Substitutions in a minibinder for a hydrogenase expression/formation protein

The target is a hydrogenase expression/formation protein from Pseudomonadota.

Target sequence: MSELLPAPDRSERLTERFSIMRDRYGYTLLDRDGFDRFIADPGACLILFAEELQKIPETWDLTVILPEAVTRLPIPVRVGILAPETARLLAARYGIRVWPALLVLRDGAYLGTVEGLKDWSAYSRLIPELLAAEPSRAPGIGIPVLNANASTSCH

Starting binder sequence: MSFSPERVREIYEVIINAARRGSLGWLRRNAEFIARFFRAFEREGRRLLTEREFRFLERFVRRYEEEERRRR

Backbone model:
Amino acid sequence: MSELLPAPDRSERLTERFSIMRDRYGYTLLDRDGFDRFIADPGACLILFAEELQKIPETWDLTVILPEAVTRLPIPVRVGILAPETARLLAARYGIRVWPALLVLRDGAYLGTVEGLKDWSAYSRLIPELLAAEPSRAPGIGIPVLNANASTSCH
Amino acid sequence: MSFSPERVREIYEVIINAARRGSLGWLRRNAEFIARFFRAFEREGRRLLTEREFRFLERFVRRYEEEERRRR
């Protein structure tokens, strides 16, 4: 077969992609505890919310496109990667419903998301726009606000 | 335009993924990048892509270039 795409059942291929992103670009693979530590560090960061390739094949495409978008950013930005299991656990906190997605934070504060695969050129516009946004409460954190002072958004 | 051989393979795969999904809108919205990339790495494309894939992309790029000439 002369096709460039991987065969069905791409879980091993997604893991390989993540290793390449880590090794080639210095991106960080995050588990649940790692995510909390990663976003606690100061500065801007982007977090990739990935899904299994057999469900959302566009995830693979974004793993290729993302380094191009990051290279064009006017400031340094740390990049974290959430594999599908961890991404699903955290999605509700940030209102993420469409994969693949990018979460944009600065100093732990929510700046916004880019949901679904966008045009190649759109990331160079959308990501800087989010990085310039005023920090706000994450959409899913709104439920903890109803719990008064118990949520991370109250501290 | 400069990319490592590994990046060239990866970028061609993204373009072909979009074509296989029938994402003609995506292809058209990214046509300038695709055309520049294709012309810069045409030799690699001949080696990496099937004949059908290469011919599809070649026609797509030629159409874009023709349309750009009309706009000038």

Every structure and binding outcome described here is predicted, not measured.

Taken on its own, changing binder glutamate 13 to leucine is predicted to disfavor binding strongly. Glu13, in the first helix, rests against target Leu4 and Trp60. Leucine might seem to suit such hydrophobic neighbors, yet this candidate has no reliable pose, suggesting that the carboxylate matters. The starting design remains the template, the best design so far, on which each candidate is built.

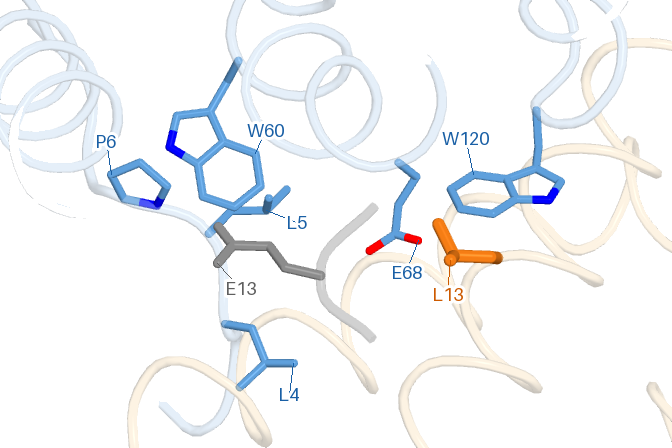
Glutamate 13 to leucine, overlaid on the template pose, with the old side chain gray, the new one orange and target residues, including Leu4 and Trp60, blue. These views use one predicted model apiece and draw its polar contacts as dashes; a bond that most other predictions lack is treated as absent in the text.

The tryptophan 26 to histidine form of the binder is predicted to grip the target far less tightly. Trp26, in the second helix, hydrogen bonds to the backbone of target Lys118. Histidine can also donate a hydrogen bond, but no convincing complex forms, perhaps because its smaller ring cannot reach as far.

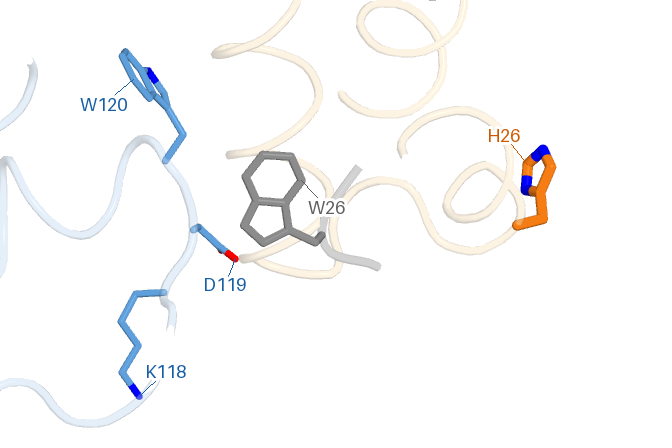
Tryptophan 26 to histidine, overlaid on the template pose beside target Lys118, Asp119 and Trp120.

For asparagine 30 to serine, the computed effect on binding is strongly unfavorable. Binder Asn30 lies against target Asp119 and Trp120 and hydrogen bonds to the backbone of Trp120 and Ser121. With serine the pose is uncertain, so in this template the shorter side chain may give too little support.

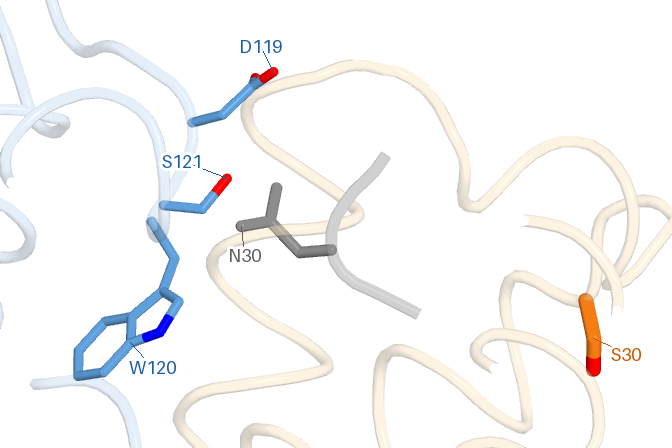
Asparagine 30 to serine, overlaid on the template pose beside target Asp119, Trp120 and Ser121.

By itself, leucine 48 to tryptophan is expected to weaken binding greatly. Binder Leu48, at the end of the second helix, has no lasting contact with the target, so lost contacts do not explain why the bulkier candidate cannot be placed reliably.

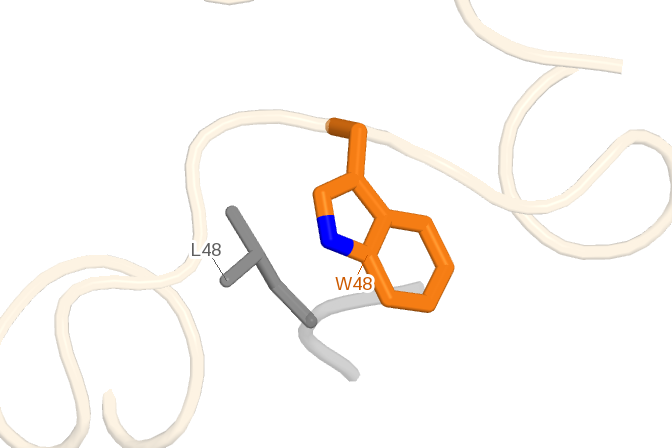
Leucine 48 to tryptophan, overlaid on the template pose, with no target residue near enough to draw.

With glutamate 10 changed to lysine, the binder is predicted to hold the target less tightly. Glu10, in the first helix, forms salt bridges with target Arg17 and Arg24 and touches Val64. Lysine brings a positive charge toward those arginines, and repulsion plausibly accounts for the doubtful pose.

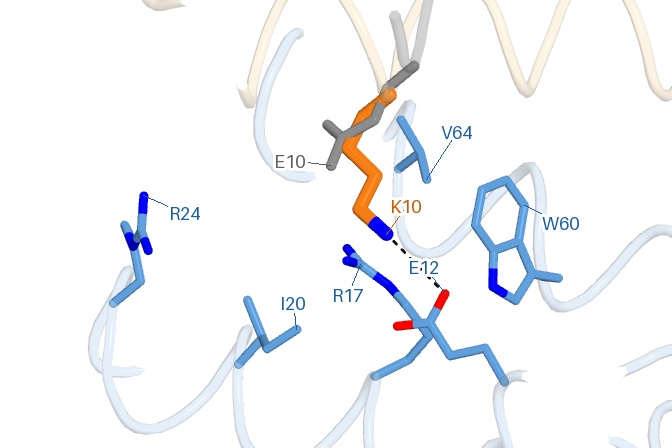
Glutamate 10 to lysine, with target residues including Arg17, Arg24 and Val64.

The predicted effect of arginine 29 to leucine is unfavorable for binding. Binder Arg29, in the second helix, lies against target Asp119 and forms a salt bridge with it. Leucine cannot pair with a carboxylate, which may be why the candidate has no dependable placement.

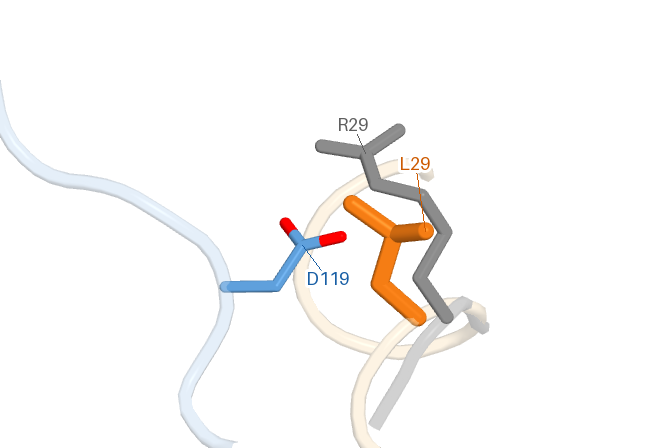
Arginine 29 to leucine, overlaid on the template pose beside target Asp119.

Taken alone, glutamate 10 to tyrosine strongly disfavors binding in the prediction. No credible pose emerges once the binder gives up its salt bridges to target Arg17 and Arg24. Since neutral tyrosine fails as well as positive lysine, the position probably needs the negative charge itself.

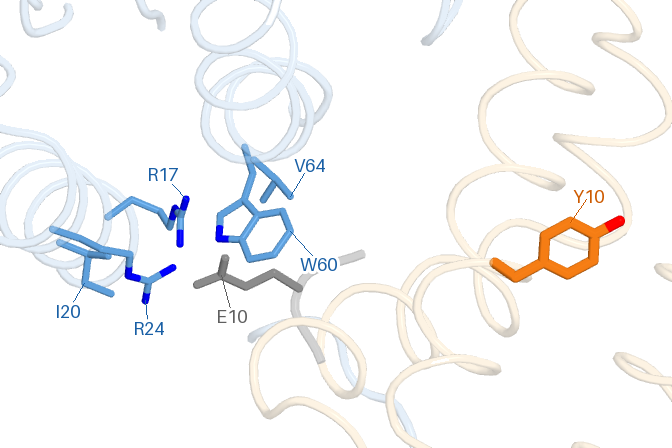
Glutamate 10 to tyrosine, overlaid on the template pose near target Arg17, Arg24 and Val64.

The arginine 7 to glutamine form is predicted to grip the target far more tightly. Binder Arg7, in the first helix, touches target Val64 and Glu68, hydrogen bonding to the backbone of the former and forming a salt bridge with the latter. It also sits close to the like charges of target Arg17 and Arg24. Neutral Gln7 makes just a hydrogen bond to Glu68, so relief from repulsion probably outweighs the lost contacts.

The pose also shifts: binder Asn30 gains a hydrogen bond to target Asp119, while binder Arg47 forms a salt bridge with target Glu3 and binder Leu48 settles against that same residue. This candidate becomes the template.

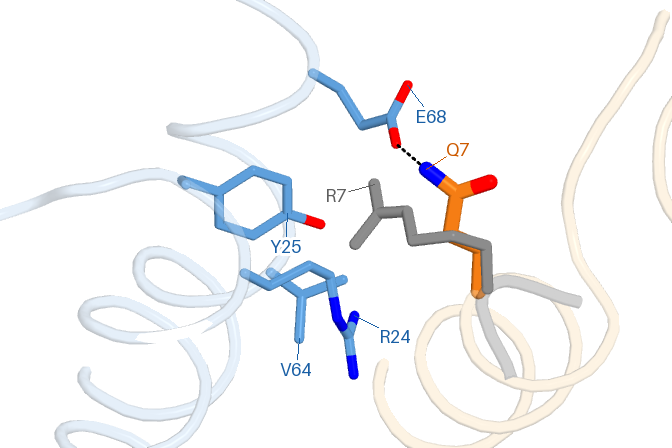
Arginine 7 to glutamine, with target Arg24, Tyr25, Val64 and Glu68.

For arginine 47 to valine, the modelled effect on binding is strongly unfavorable. Valine cannot keep the salt bridge to target Glu3, and the pose becomes uncertain. Its branched side chain also suits helices poorly, which may contribute.

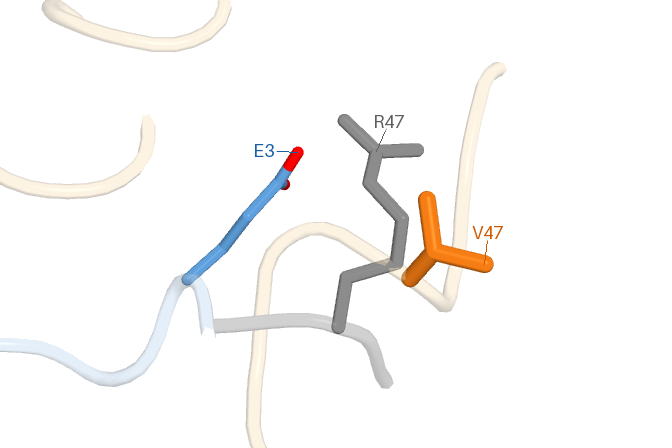
Arginine 47 to valine, overlaid on the template pose beside target Glu3.

On its own, valine 14 to leucine is predicted to impair binding severely. Binder Val14, in the first helix, nestles among target Asp61, Val64 and Trp120. Leucine is also hydrophobic but longer, and the lack of a convincing complex suggests there is little spare room.

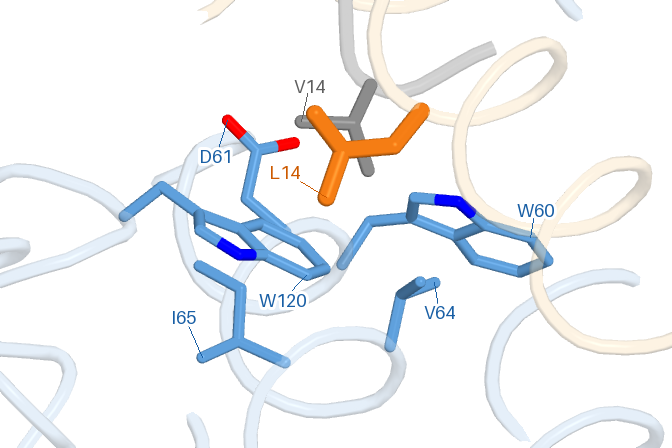
Valine 14 to leucine, with target residues including Asp61, Val64 and Trp120.

The phenylalanine 41 to tyrosine candidate is expected to grip less tightly. Neither ring makes steady contact with the target from this second-helix position, so the effect seems indirect. The binder moves, bringing its Asn30 against target Trp120 but losing the contacts of its Arg47 and Leu48 with target Glu3, along with a backbone hydrogen bond between Leu48 and target Leu5.

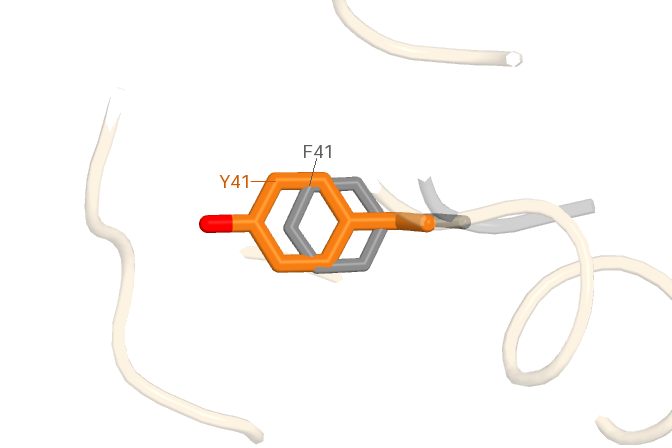
Phenylalanine 41 to tyrosine, with no target residue near enough to draw.

Leucine 49 to isoleucine has a strongly unfavorable predicted effect on binding. Leu49, in a binder loop, leans on target Leu5, whereas the isoleucine candidate has no trustworthy pose. The side chains are isomers, so shape is the likely cause.

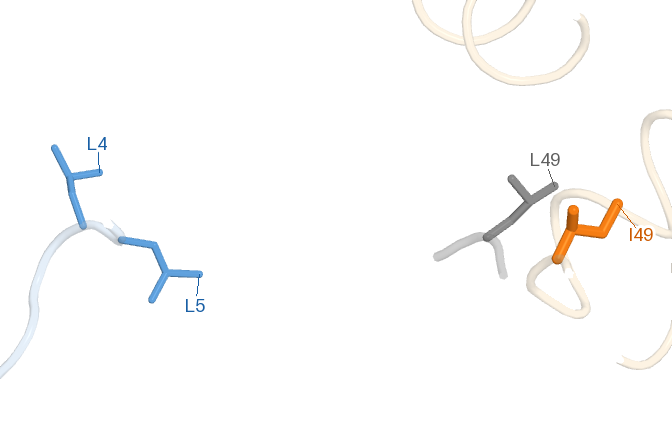
Leucine 49 to isoleucine, with target Leu4 and Leu5.

Made on the Gln7 template, asparagine 30 to serine is predicted to favor binding strongly. Ser30 gives up asparagine's contacts with target Asp119 but keeps the hydrogen bond to the backbone of target Trp120. Binder Trp26 now touches Asp119, and new hydrogen bonds join binder Gln7 to target Tyr25 and binder Asn17 to target Asp61. The links from binder Arg47 and Leu48 to target Glu3 and Leu5 disappear, so they seem dispensable here.

The same substitution fares badly in the starting design, which differs only at position 7. Perhaps the smaller side chain helps only once Gln7 has repositioned the binder. This candidate becomes the template, carrying both substitutions.

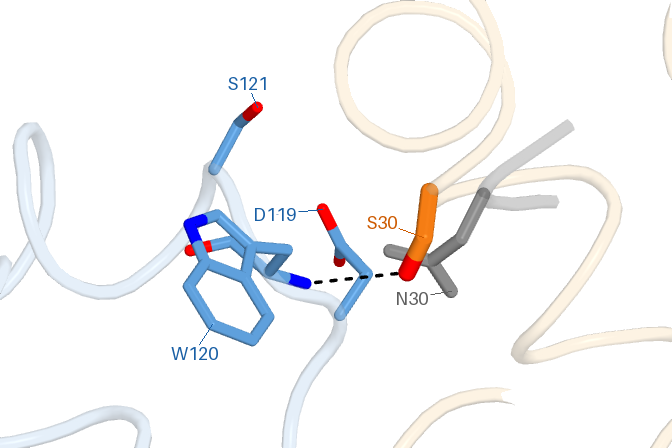
Asparagine 30 to serine, with target Asp119, Trp120 and Ser121.

The isoleucine 11 to tyrosine form is modelled as gripping far less tightly. Binder Ile11, in the first helix, touches target Trp120. Tyrosine keeps that contact and adds target Val64, but the pose moves, suggesting that the ring disturbs the wider fit.

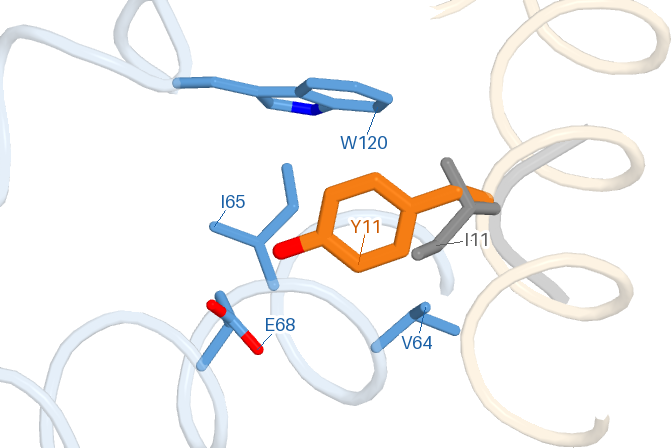
Isoleucine 11 to tyrosine, with target Val64, Ile65, Glu68 and Trp120.

For arginine 21 to leucine, the predicted effect on binding is strongly unfavorable. Binder Arg21, in the first helix, lies along target Glu58 and forms salt bridges with both Glu58 and Asp61. Leucine offers this acidic patch no countercharge, a likely reason that no reliable pose is found.

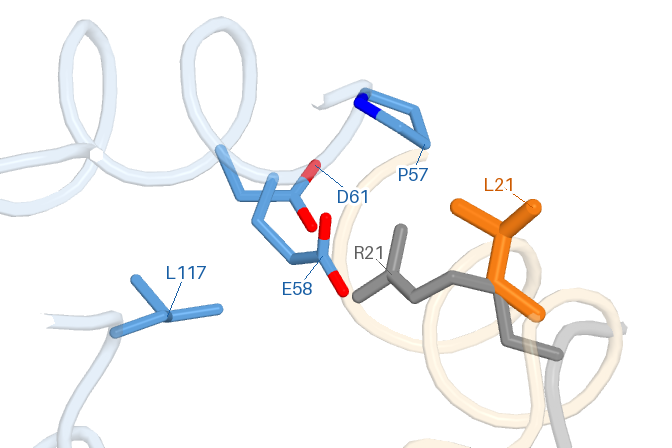
Arginine 21 to leucine, overlaid on the template pose near target Glu58 and Asp61.

Taken on its own, tryptophan 26 to tyrosine is computed to weaken binding greatly. Binder Trp26 now covers target Leu117, Asp119 and Trp120 while hydrogen bonding to the Lys118 backbone. In an altered pose, tyrosine rests only against Leu117 and hydrogen bonds to Trp120 instead. As with histidine, a smaller ring apparently cannot match the indole's breadth and bonding geometry.

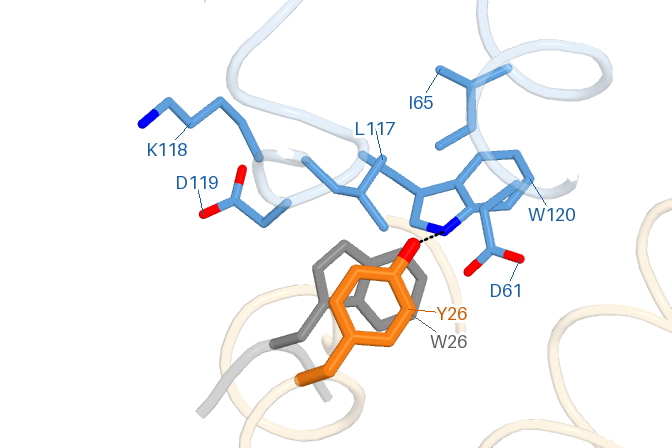
Tryptophan 26 to tyrosine, with target residues including Leu117, Lys118, Asp119 and Trp120.

With glutamate 42 changed to arginine, the binder is predicted to hold on far less tightly. Neither side chain steadily touches the target from this second-helix position, yet the pose changes. Binder Asn17, Trp26 and Arg29 gain contacts with target Asp61, Ile65 and Ser121, respectively. Meanwhile binder Gln7 loses its hydrogen bonds to target Tyr25 and Glu68, and binder Ile11 leaves target Trp120. Those losses may dominate, though the contacts do not explain the movement itself.

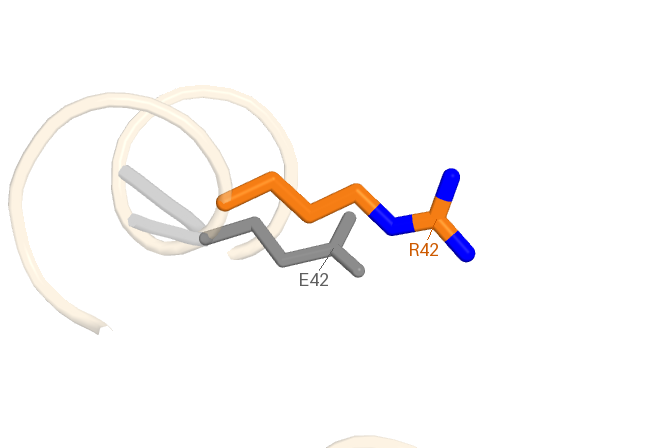
Glutamate 42 to arginine, with the template overlaid on the new pose and no target residue near enough to draw.

The expected effect of arginine 21 to tyrosine is strongly unfavorable for binding. A hydroxyl cannot reproduce the salt bridges to target Glu58 and Asp61, and the binder's placement becomes doubtful. Together with the leucine result, this points to a need for positive charge.

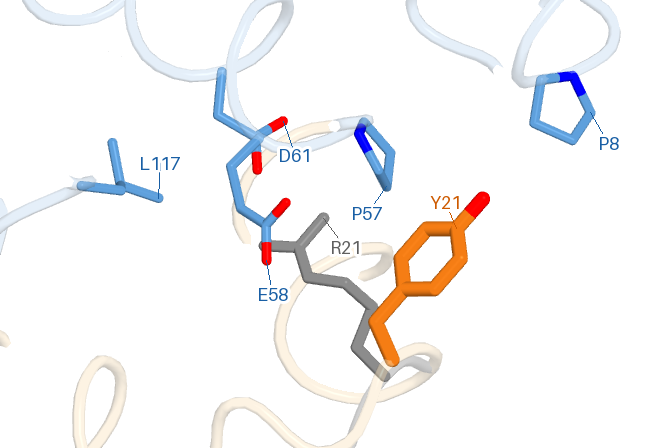
Arginine 21 to tyrosine, overlaid on the template pose near target Pro57, Glu58 and Asp61.

By itself, isoleucine 11 to methionine is predicted to disfavor binding strongly. Methionine still touches target Trp120, so that contact alone does not explain the result. As with tyrosine, the pose shifts, hinting that isoleucine's compact, branched shape helps seat the binder.

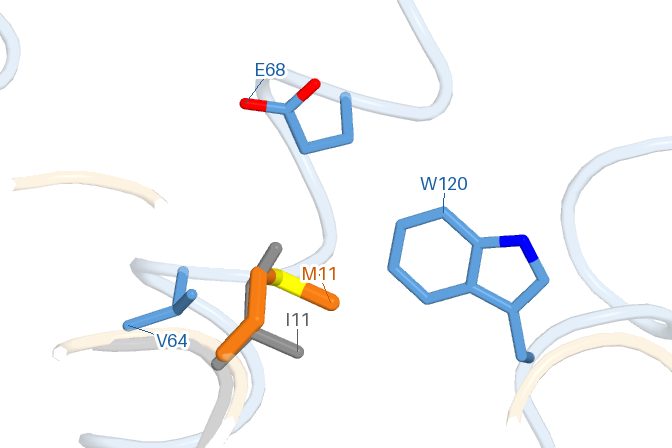
Isoleucine 11 to methionine, with target Val64, Glu68 and Trp120.

The best design overall carries arginine 7 to glutamine and asparagine 30 to serine. Its interface is modelled with confidence, and it is predicted to bind far better than the starting design.

Final binder sequence: MSFSPEQVREIYEVIINAARRGSLGWLRRSAEFIARFFRAFEREGRRLLTEREFRFLERFVRRYEEEERRRR

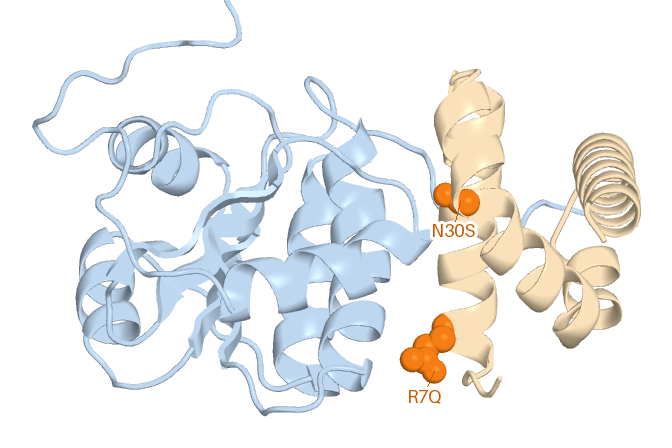
The whole final complex, with the target pale blue, the binder pale orange and the substituted side chains, Gln7 and Ser30, as orange spheres.

For this target, the predictions favor a binder whose charges complement their surroundings: Glu10 facing target Arg17 and Arg24, Glu13 facing target Arg13, Arg21 facing target Glu58 and Asp61, and Arg29 facing target Asp119. Neutral polar side chains supply hydrogen bonds, from binder Gln7 to target Tyr25 and Glu68 and from binder Asn17 to target Asp61. A small serine at binder position 30, bonded to the target Trp120 backbone, is favored with glutamine at position 7 but not with arginine.

The predictions also favor closely fitted hydrophobic side chains: binder Ile11 against target Trp120, binder Val14 against target Val64 and Ile65, and binder Trp26 across target residues 117 to 120. Binder Phe3, Phe33 and Leu48 add packing, although the two phenylalanines are untested. The changes to avoid are positive charge near the target's arginines, removal of the complementary charge pairs, larger side chains at binder positions 11 and 14, and a smaller ring at 26. Binder positions 41, 42 and 47 to 49 also call for care, since substitutions outside the main interface can weaken predicted binding too.